A phenylalanine marks this site on an 8-oxo-dGTP diphosphatase from the Patescibacteria group. It lies in a strand, offering both an aromatic ring and backbone hydrogen-bonding groups, on a surface rich in lysine and arginine. The binder is a 63-residue miniprotein. All structures and outcomes described here come from computation, not experiment.

The target, possibly one domain of the enzyme: MVIKQYPNVAVKIIIKWKDRILIRRHKNGVFDFPGGRMEFGETVLGALKRELKEELSYNLVKEPRFLDVYNYISKNKKRHSVFLNYILVLKNKPILVDKEGAKNLWLTKQEFISKKIIKEREFLDKIFK

The starting binder: MSKRLESVLARLRKYGDLEAVAKIEAAADKAGDPSDEEIEDLIEDVFSELYPDEMFFVIEDPQ

A model of the two together, with the target as the first chain:
Amino acid sequence: MVIKQYPNVAVKIIIKWKDRILIRRHKNGVFDFPGGRMEFGETVLGALKRELKEELSYNLVKEPRFLDVYNYISKNKKRHSVFLNYILVLKNKPILVDKEGAKNLWLTKQEFISKKIIKEREFLDKIFK
Amino acid sequence: MSKRLESVLARLRKYGDLEAVAKIEAAADKAGDPSDEEIEDLIEDVFSELYPDEMFFVIEDPQ
């Protein structure tokens, strides 16, 4: 019997304020952007709203801009995720809640570099442009 | 055991992610004498299976 596999589809949002970008440090020390897998039947905007409410207690009102698609396939071929990346530029620092044992951090480009959060320099330059 | 593998396992233990520790140790044991590239691949493979929603697999060095 052959089981047909499909990639996960996830939404991620890069939230900028001044010269800083929001990153979540999970309780196991791993850094990631807010977001997660889309549920069946959700729109992209609906998934972003749900994830931001769940992870940050943030009510998304301003429509974020589409940034790019990141297609991830693990080396052992057991994981395939398609990330739909969005960007949101805010004039005022939002009120956020640390949830699920994660810590919300507002990091500069230099802090992203020193912590080695993003290996791909072109992507790093793009989001901090 | 390579320095990179030791460092990652130490960070995960300090953060208490023992499931990730166990899976990485098992993968490293199965690989025998893995190269540095193979070590990075097995760590990433374990994380991608455990944490499918995450784009990055970089662990902050706890102070």

That phenylalanine is the target's Phe31. The binder's tail, from Pro52 to Glu60, runs past it, while the third helix meets the target between Tyr72 and Arg79 and the first helix reaches Asn28 and Gly29. Every substitution is in the binder. Each mutant is built from and compared with the reference, the best design so far, initially the starting binder.

## Mutant 1: positions 49 and 60

Together, p.Glu49Trp and p.Glu60Leu are predicted to weaken binding. In the reference, Glu49 of the third helix hydrogen-bonds to the target's Asn76 and lies against Lys78 and Arg79, while Glu60 forms salt bridges with Arg25 and Lys115. The mutant cannot be placed reliably. Removing acids from such basic surroundings is a plausible cause, though neither substitution is isolated.

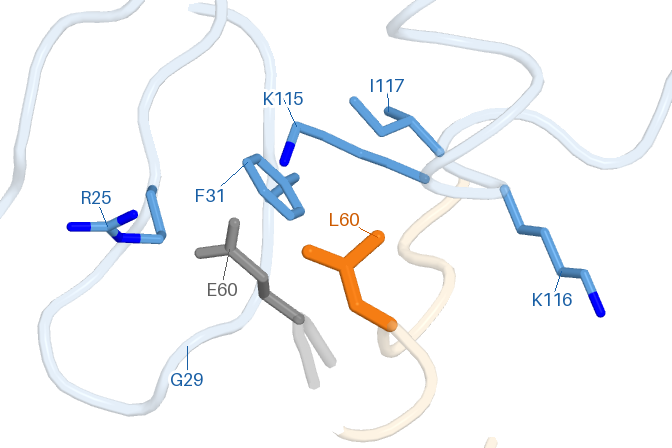
The site of p.Glu60Leu, with the old side chain gray, the new one orange, and target residues including Arg25, Phe31 and Lys115 blue. Each close-up shows one of several predicted models, with close polar atoms joined by dashes; a bond that most other predictions lack is treated as absent in the text.

## Mutant 2: position 48

The predicted effect of p.Ser48Asp is negative. Ser48, in the third helix, nestles against the target's Tyr72 and Arg79, its backbone hydrogen-bonding to the arginine. No dependable binding mode emerges with aspartate. Despite the nearby positive charge, the spot may be too tight for a larger group that is costly to strip of water.

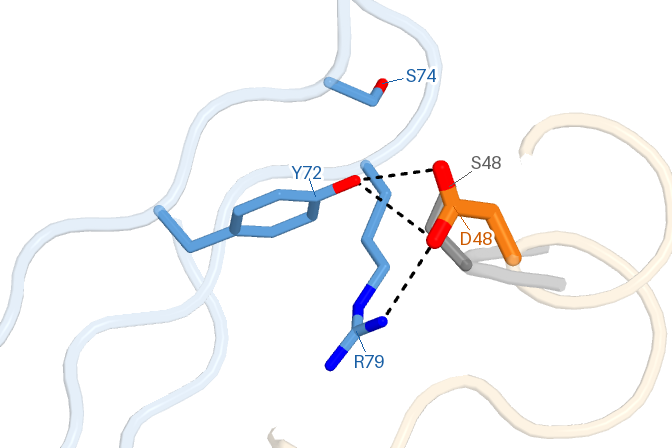
The p.Ser48Asp substitution beside the target's Tyr72, Ser74 and Arg79.

## Mutant 3: positions 15 and 59

Combining p.Tyr15Ala and p.Ile59Val leaves predicted binding about the same. Tyr15, in the first helix, rests on the target's Asn28 and Gly29; alanine meets Lys27 and Asn28 instead. Valine keeps isoleucine's contact with Gly29. The binder's Val58 loses its backbone hydrogen bond to Phe31, but Glu44 gains a salt bridge with the target's Lys119, so losses and gains may cancel. Neither substitution is kept.

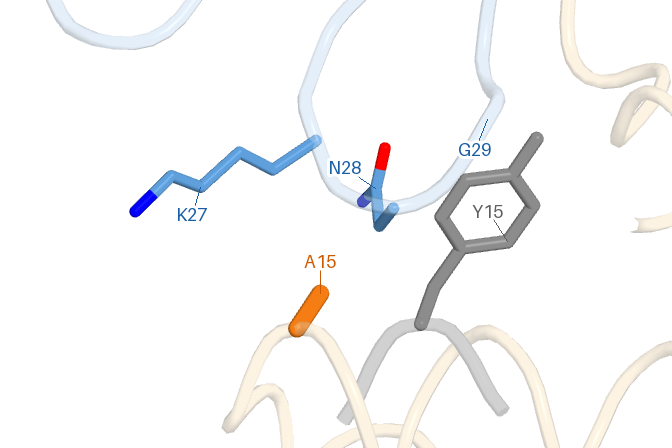
The p.Tyr15Ala substitution near the target's Lys27, Asn28 and Gly29.

## Mutant 4: position 57

With p.Phe57Asn, the mutant comes out behind in the prediction. Phe57, in the tail, leans on the ring of the target's Tyr72, and with asparagine the binder's placement becomes uncertain. A small polar amide is probably a poor substitute for a broad aromatic face.

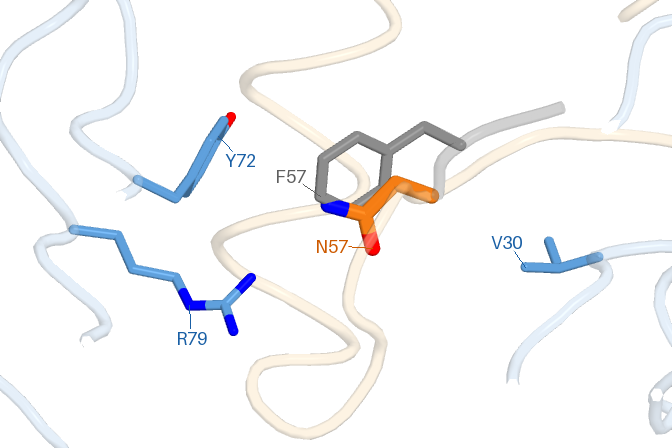
The p.Phe57Asn substitution with the target's Val30, Tyr72 and Arg79.

## Mutant 5: positions 40 and 56

The pair p.Glu40Asp and p.Phe56Tyr is computed to be roughly neutral. Position 40, in the third helix, has no lasting contact with the target in either form. Tyr56 sits against the target's Phe33 and Ile118 just as phenylalanine does, suggesting that the hydroxyl is accommodated without adding much. The reference stands.

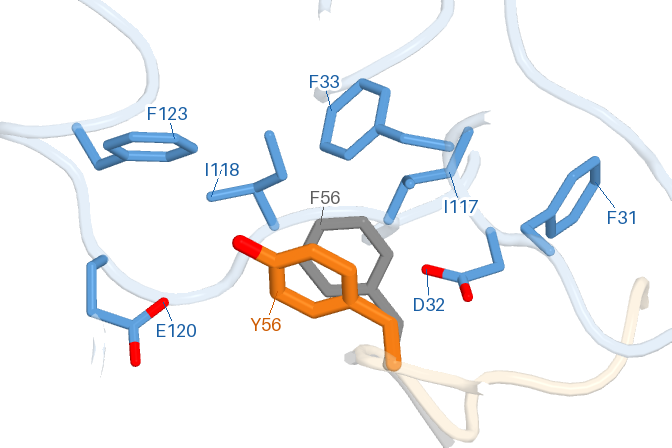
The p.Phe56Tyr substitution among target residues including Phe33, Ile117 and Ile118.

## Mutant 6: positions 45 and 53

Introducing p.Asp45Leu and p.Asp53Trp is predicted to diminish binding. Asp45, in the third helix, hydrogen-bonds to the target's backbone at Lys75 and Asn76. Asp53, in the tail, lies against Gly36 and forms a salt bridge with Arg37. The hydrophobic replacements cannot reproduce these polar interactions, and no trustworthy complex is obtained. Either loss could be responsible.

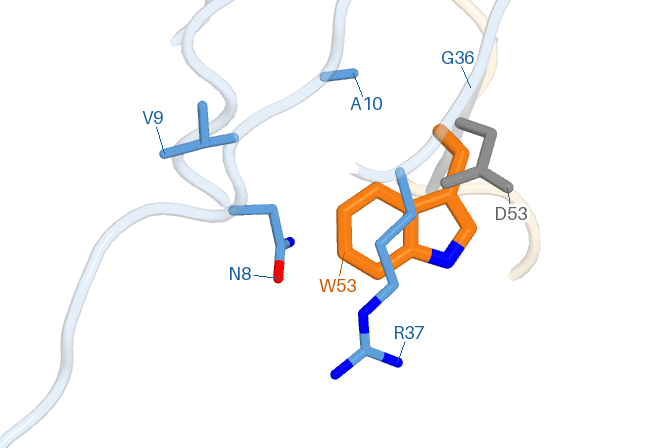
The p.Asp53Trp substitution near the target's Asn8, Gly36 and Arg37.

## Mutant 7: position 60

The substitution p.Glu60Asp is predicted to boost binding greatly. Aspartate retains glutamate's salt bridges with the target's Arg25 and Lys115, its contact with Phe31 and its backbone hydrogen bond to Gly29. The gains lie nearby, where the binder's Val58 now settles against Phe31 and Ile117, and Phe56 reaches Ile23. An acid shorter by one methylene may draw the tail closer to this hydrophobic surface. The mutant becomes the reference.

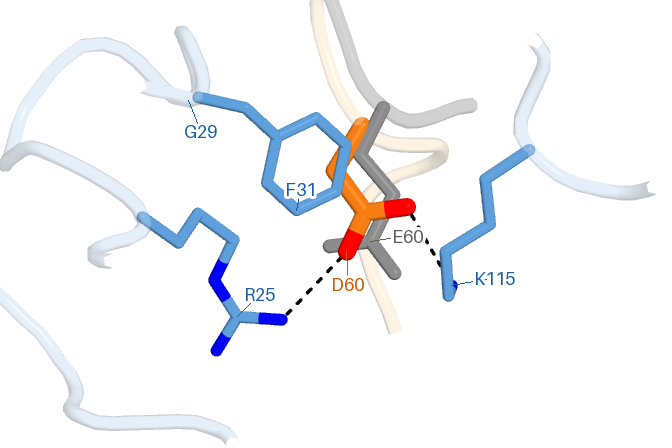
The p.Glu60Asp substitution with the target's Arg25, Gly29, Phe31 and Lys115.

## Mutant 8: position 47

For p.Phe47Leu, the predicted effect is positive. Phe47, in the third helix, only grazes the target's Val30, and leucine makes no persistent contact at all. The contacts do not explain the gain, which might arise within the binder itself. Leu47 is carried forward.

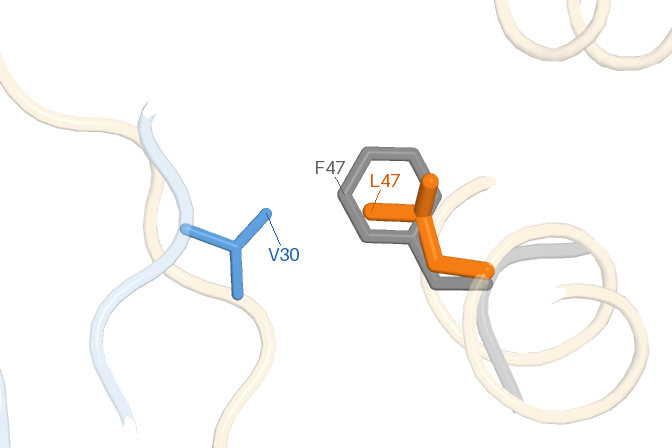
The p.Phe47Leu substitution and the target's Val30.

## Mutant 9: position 15

The p.Tyr15Gly mutant comes out behind in the prediction. Where tyrosine covers the target's Asn28 and Gly29, glycine merely brushes Lys27 and Asn28. The binder's Arg11 moves against Gly29 and close to the similarly charged Arg25, while Val58 loses its side-chain contact with Phe31. The ring may help position the first helix and tail in this reference, and glycine can also destabilize a helix.

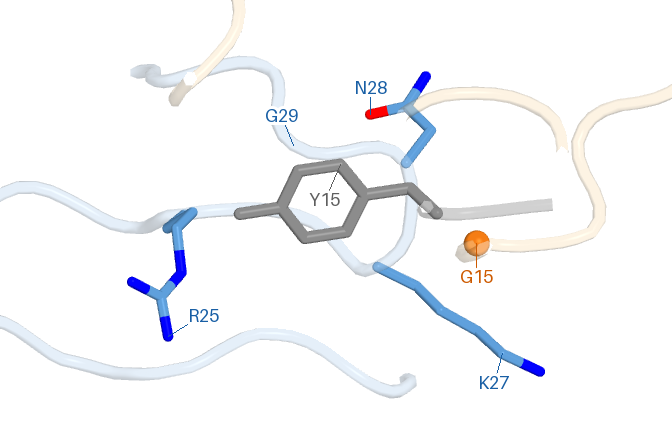
The p.Tyr15Gly substitution near the target's Arg25, Lys27, Asn28 and Gly29.

## Mutant 10: position 60

The change p.Asp60Gly is computed to be highly unfavorable. The salt bridges to the target's Arg25 and Lys115 disappear, as does the backbone hydrogen bond to Gly29, leaving only faint contacts. The binder's Val58 also slips off Phe31. The carboxylate appears to fasten the end of the tail, which flexible glycine cannot do.

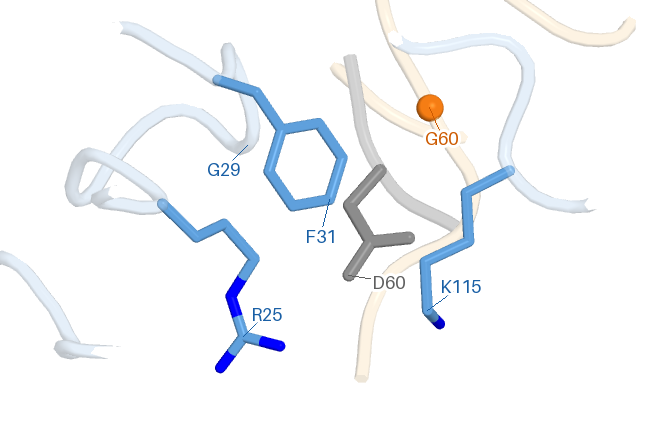
The p.Asp60Gly substitution with the target's Arg25, Gly29, Phe31 and Lys115.

## Mutant 11: position 57

Making p.Phe57Leu is predicted to weaken binding sharply. In place of phenylalanine's steady contact with the target's Tyr72, leucine only skims Val30, Tyr72 and Arg79, and the neighboring Val58 loses touch with the target's Lys116. Taken with the asparagine mutant, this suggests that the ring's shape and reach matter beyond hydrophobicity alone.

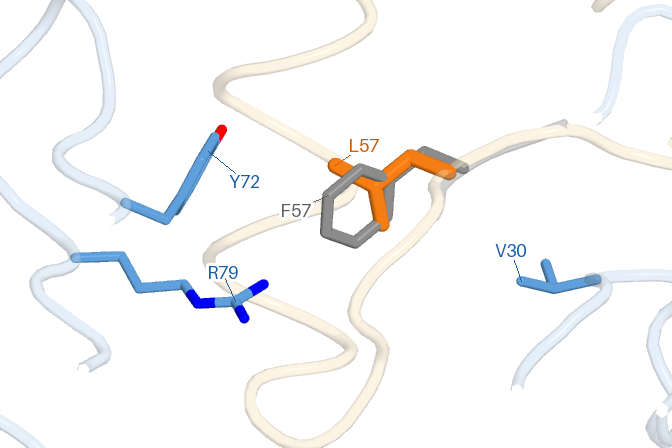
The p.Phe57Leu substitution beside the target's Val30, Tyr72 and Arg79.

## Mutant 12: positions 56 and 60

Pairing p.Phe56Met with p.Asp60Glu is computed to be unfavorable. Methionine keeps phenylalanine's contacts with the target's Phe33 and Ile117, gives up Ile23 and Ile118, and adds Asp32. Glutamate preserves the salt bridges, but the binder's Val58 parts from the side chain of Phe31 and from Lys116. Since this undoes the advantageous shortening in mutant 7, position 60 is the likelier cause, although methionine's share is not separated.

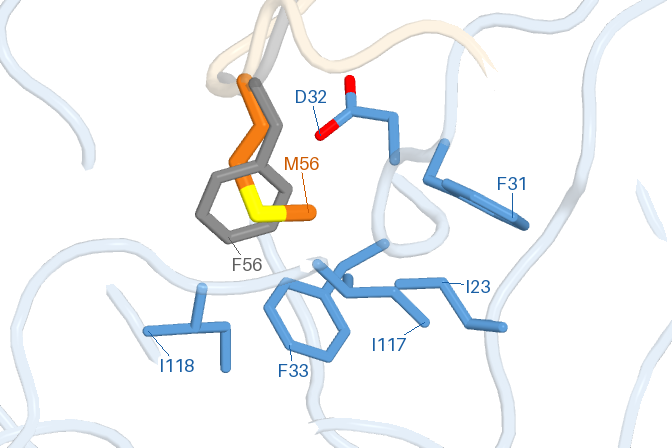
The p.Phe56Met substitution among target residues including Ile23, Asp32, Phe33 and Ile117.

## Mutant 13: positions 54 and 56

The combination of p.Glu54Val and p.Phe56Met is predicted to strengthen binding. Valine gives up Glu54's hydrogen bonds to the target's His26 and Arg79 but stays against Val30 and Asp32. Methionine again lies along Asp32, Phe33 and Ile117. Valine may suit Val30 better while removing a negative charge beside Asp32, but neither substitution can be credited alone. Both enter the reference.

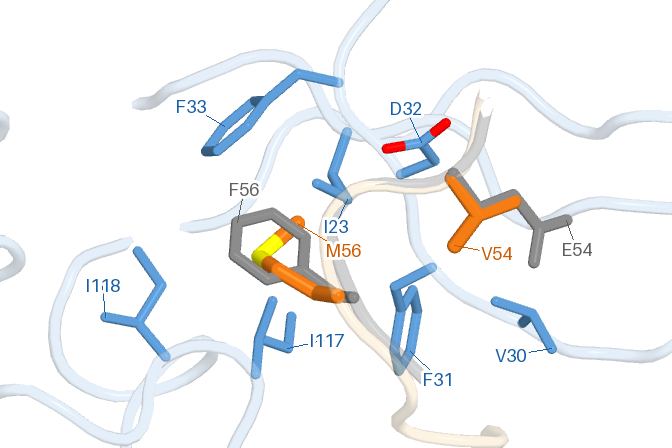
The p.Glu54Val and p.Phe56Met substitutions with target residues including Val30, Asp32, Phe33 and Ile117.

## Mutant 14: position 56

With p.Met56Ile, predicted binding is essentially unchanged. Isoleucine keeps methionine's contacts with the target's Phe33 and Ile117 and trades Asp32 for Phe31. This patch seems to accept hydrophobic side chains of various shapes. Methionine stays.

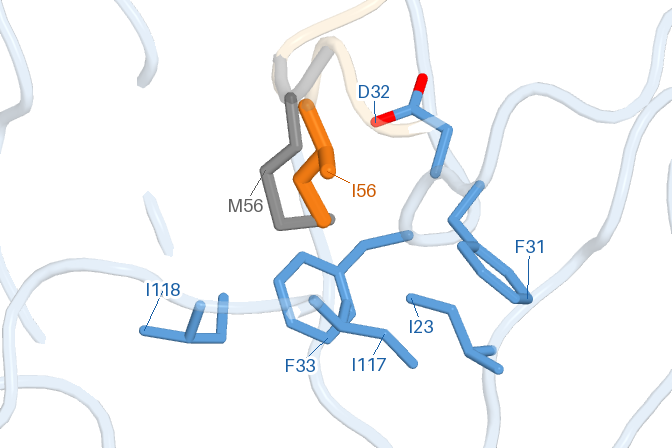
The p.Met56Ile substitution near the target's Phe31, Asp32, Phe33 and Ile117.

## Mutant 15: position 15

On its own, p.Tyr15Ala comes out far behind in the prediction. Alanine meets the target's Lys27 and Asn28 but loses tyrosine's contact with Gly29. As with glycine, the binder's Arg11 approaches the target's Arg25 and Val58 loses its packing against Phe31. The same substitution is tolerated in mutant 3, alongside p.Ile59Val and in a design whose Val58 lacks that packing to begin with. Tyrosine may therefore matter more once the tail is closely seated.

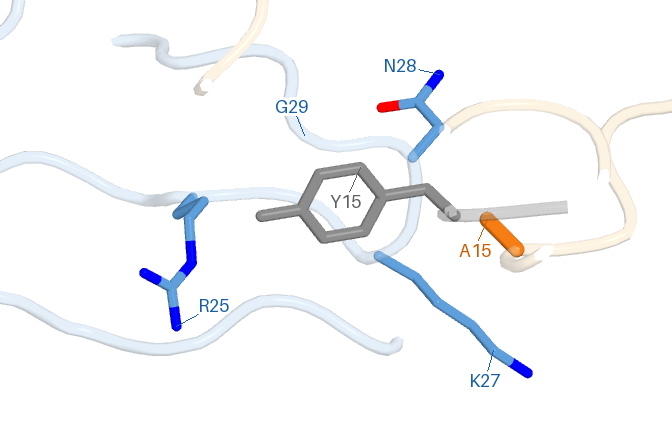
The p.Tyr15Ala substitution with the target's Arg25, Lys27, Asn28 and Gly29.

## Mutant 16: positions 53 and 57

Together, p.Asp53Pro and p.Phe57His are predicted to diminish binding severely. Proline removes Asp53's salt bridge with the target's Arg37 and constrains a backbone that hydrogen-bonds to Lys12. Histidine offers Tyr72 a smaller, more polar ring than phenylalanine. The binder has no well-defined placement, and the cost cannot be divided between the substitutions.

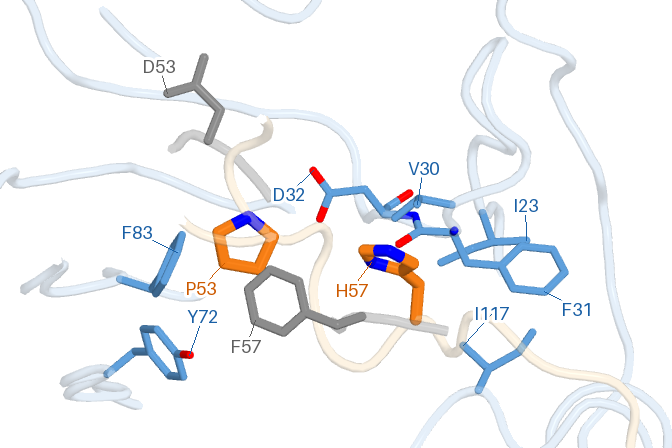
The p.Asp53Pro and p.Phe57His mutant laid onto the reference's pose, with target residues including Val30, Tyr72 and Phe83.

## The resulting design

Mutant 13 is the best design overall, carrying p.Phe47Leu, p.Glu54Val, p.Phe56Met and p.Glu60Asp. It is predicted to bind far better than the starting binder, and its interface is modelled with confidence.

Its sequence: MSKRLESVLARLRKYGDLEAVAKIEAAADKAGDPSDEEIEDLIEDVLSELYPDVMMFVIDDPQ

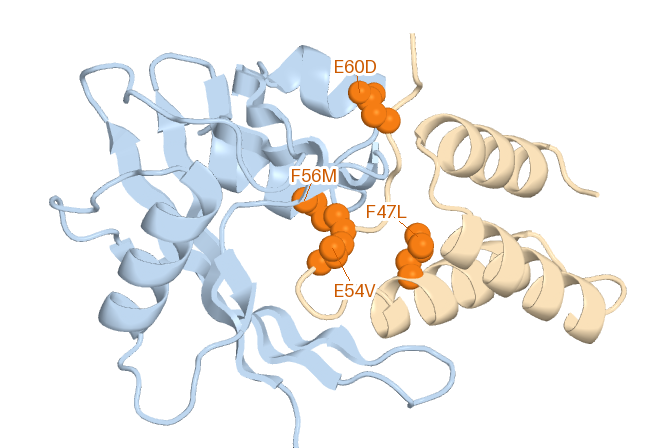
The whole final complex, with the target pale blue, the binder pale orange and the side chains that differ from the start as orange spheres.

## What the target wants

The predictions favor an extended tail held by backbone hydrogen bonds, including one from the binder's Val58 to the target's Phe31. The clearest side-chain preferences are a short acid at binder position 60, bridging Arg25 and Lys115; phenylalanine at 57, against Tyr72; and, with the tail closely seated, tyrosine at 15, over Asn28 and Gly29.

Binder position 56 accepts varied hydrophobic residues against the target's Phe33. Valine at 54 is favored together with methionine at 56, and leucine at 47 is favored for reasons the interface does not reveal. Met55, lying among the target's Lys12, Tyr70, Phe83, Asn85 and Phe123, looks important but is never varied.

The predictions also argue for keeping the binder's Ser48 small and neutral, and for retaining Asp45, Glu49 and Asp53, although those acids are changed only in paired substitutions. The changes to avoid are trading them for nonpolar residues, lengthening or removing the acid at 60, and shrinking the aromatic side chains at 15 and 57.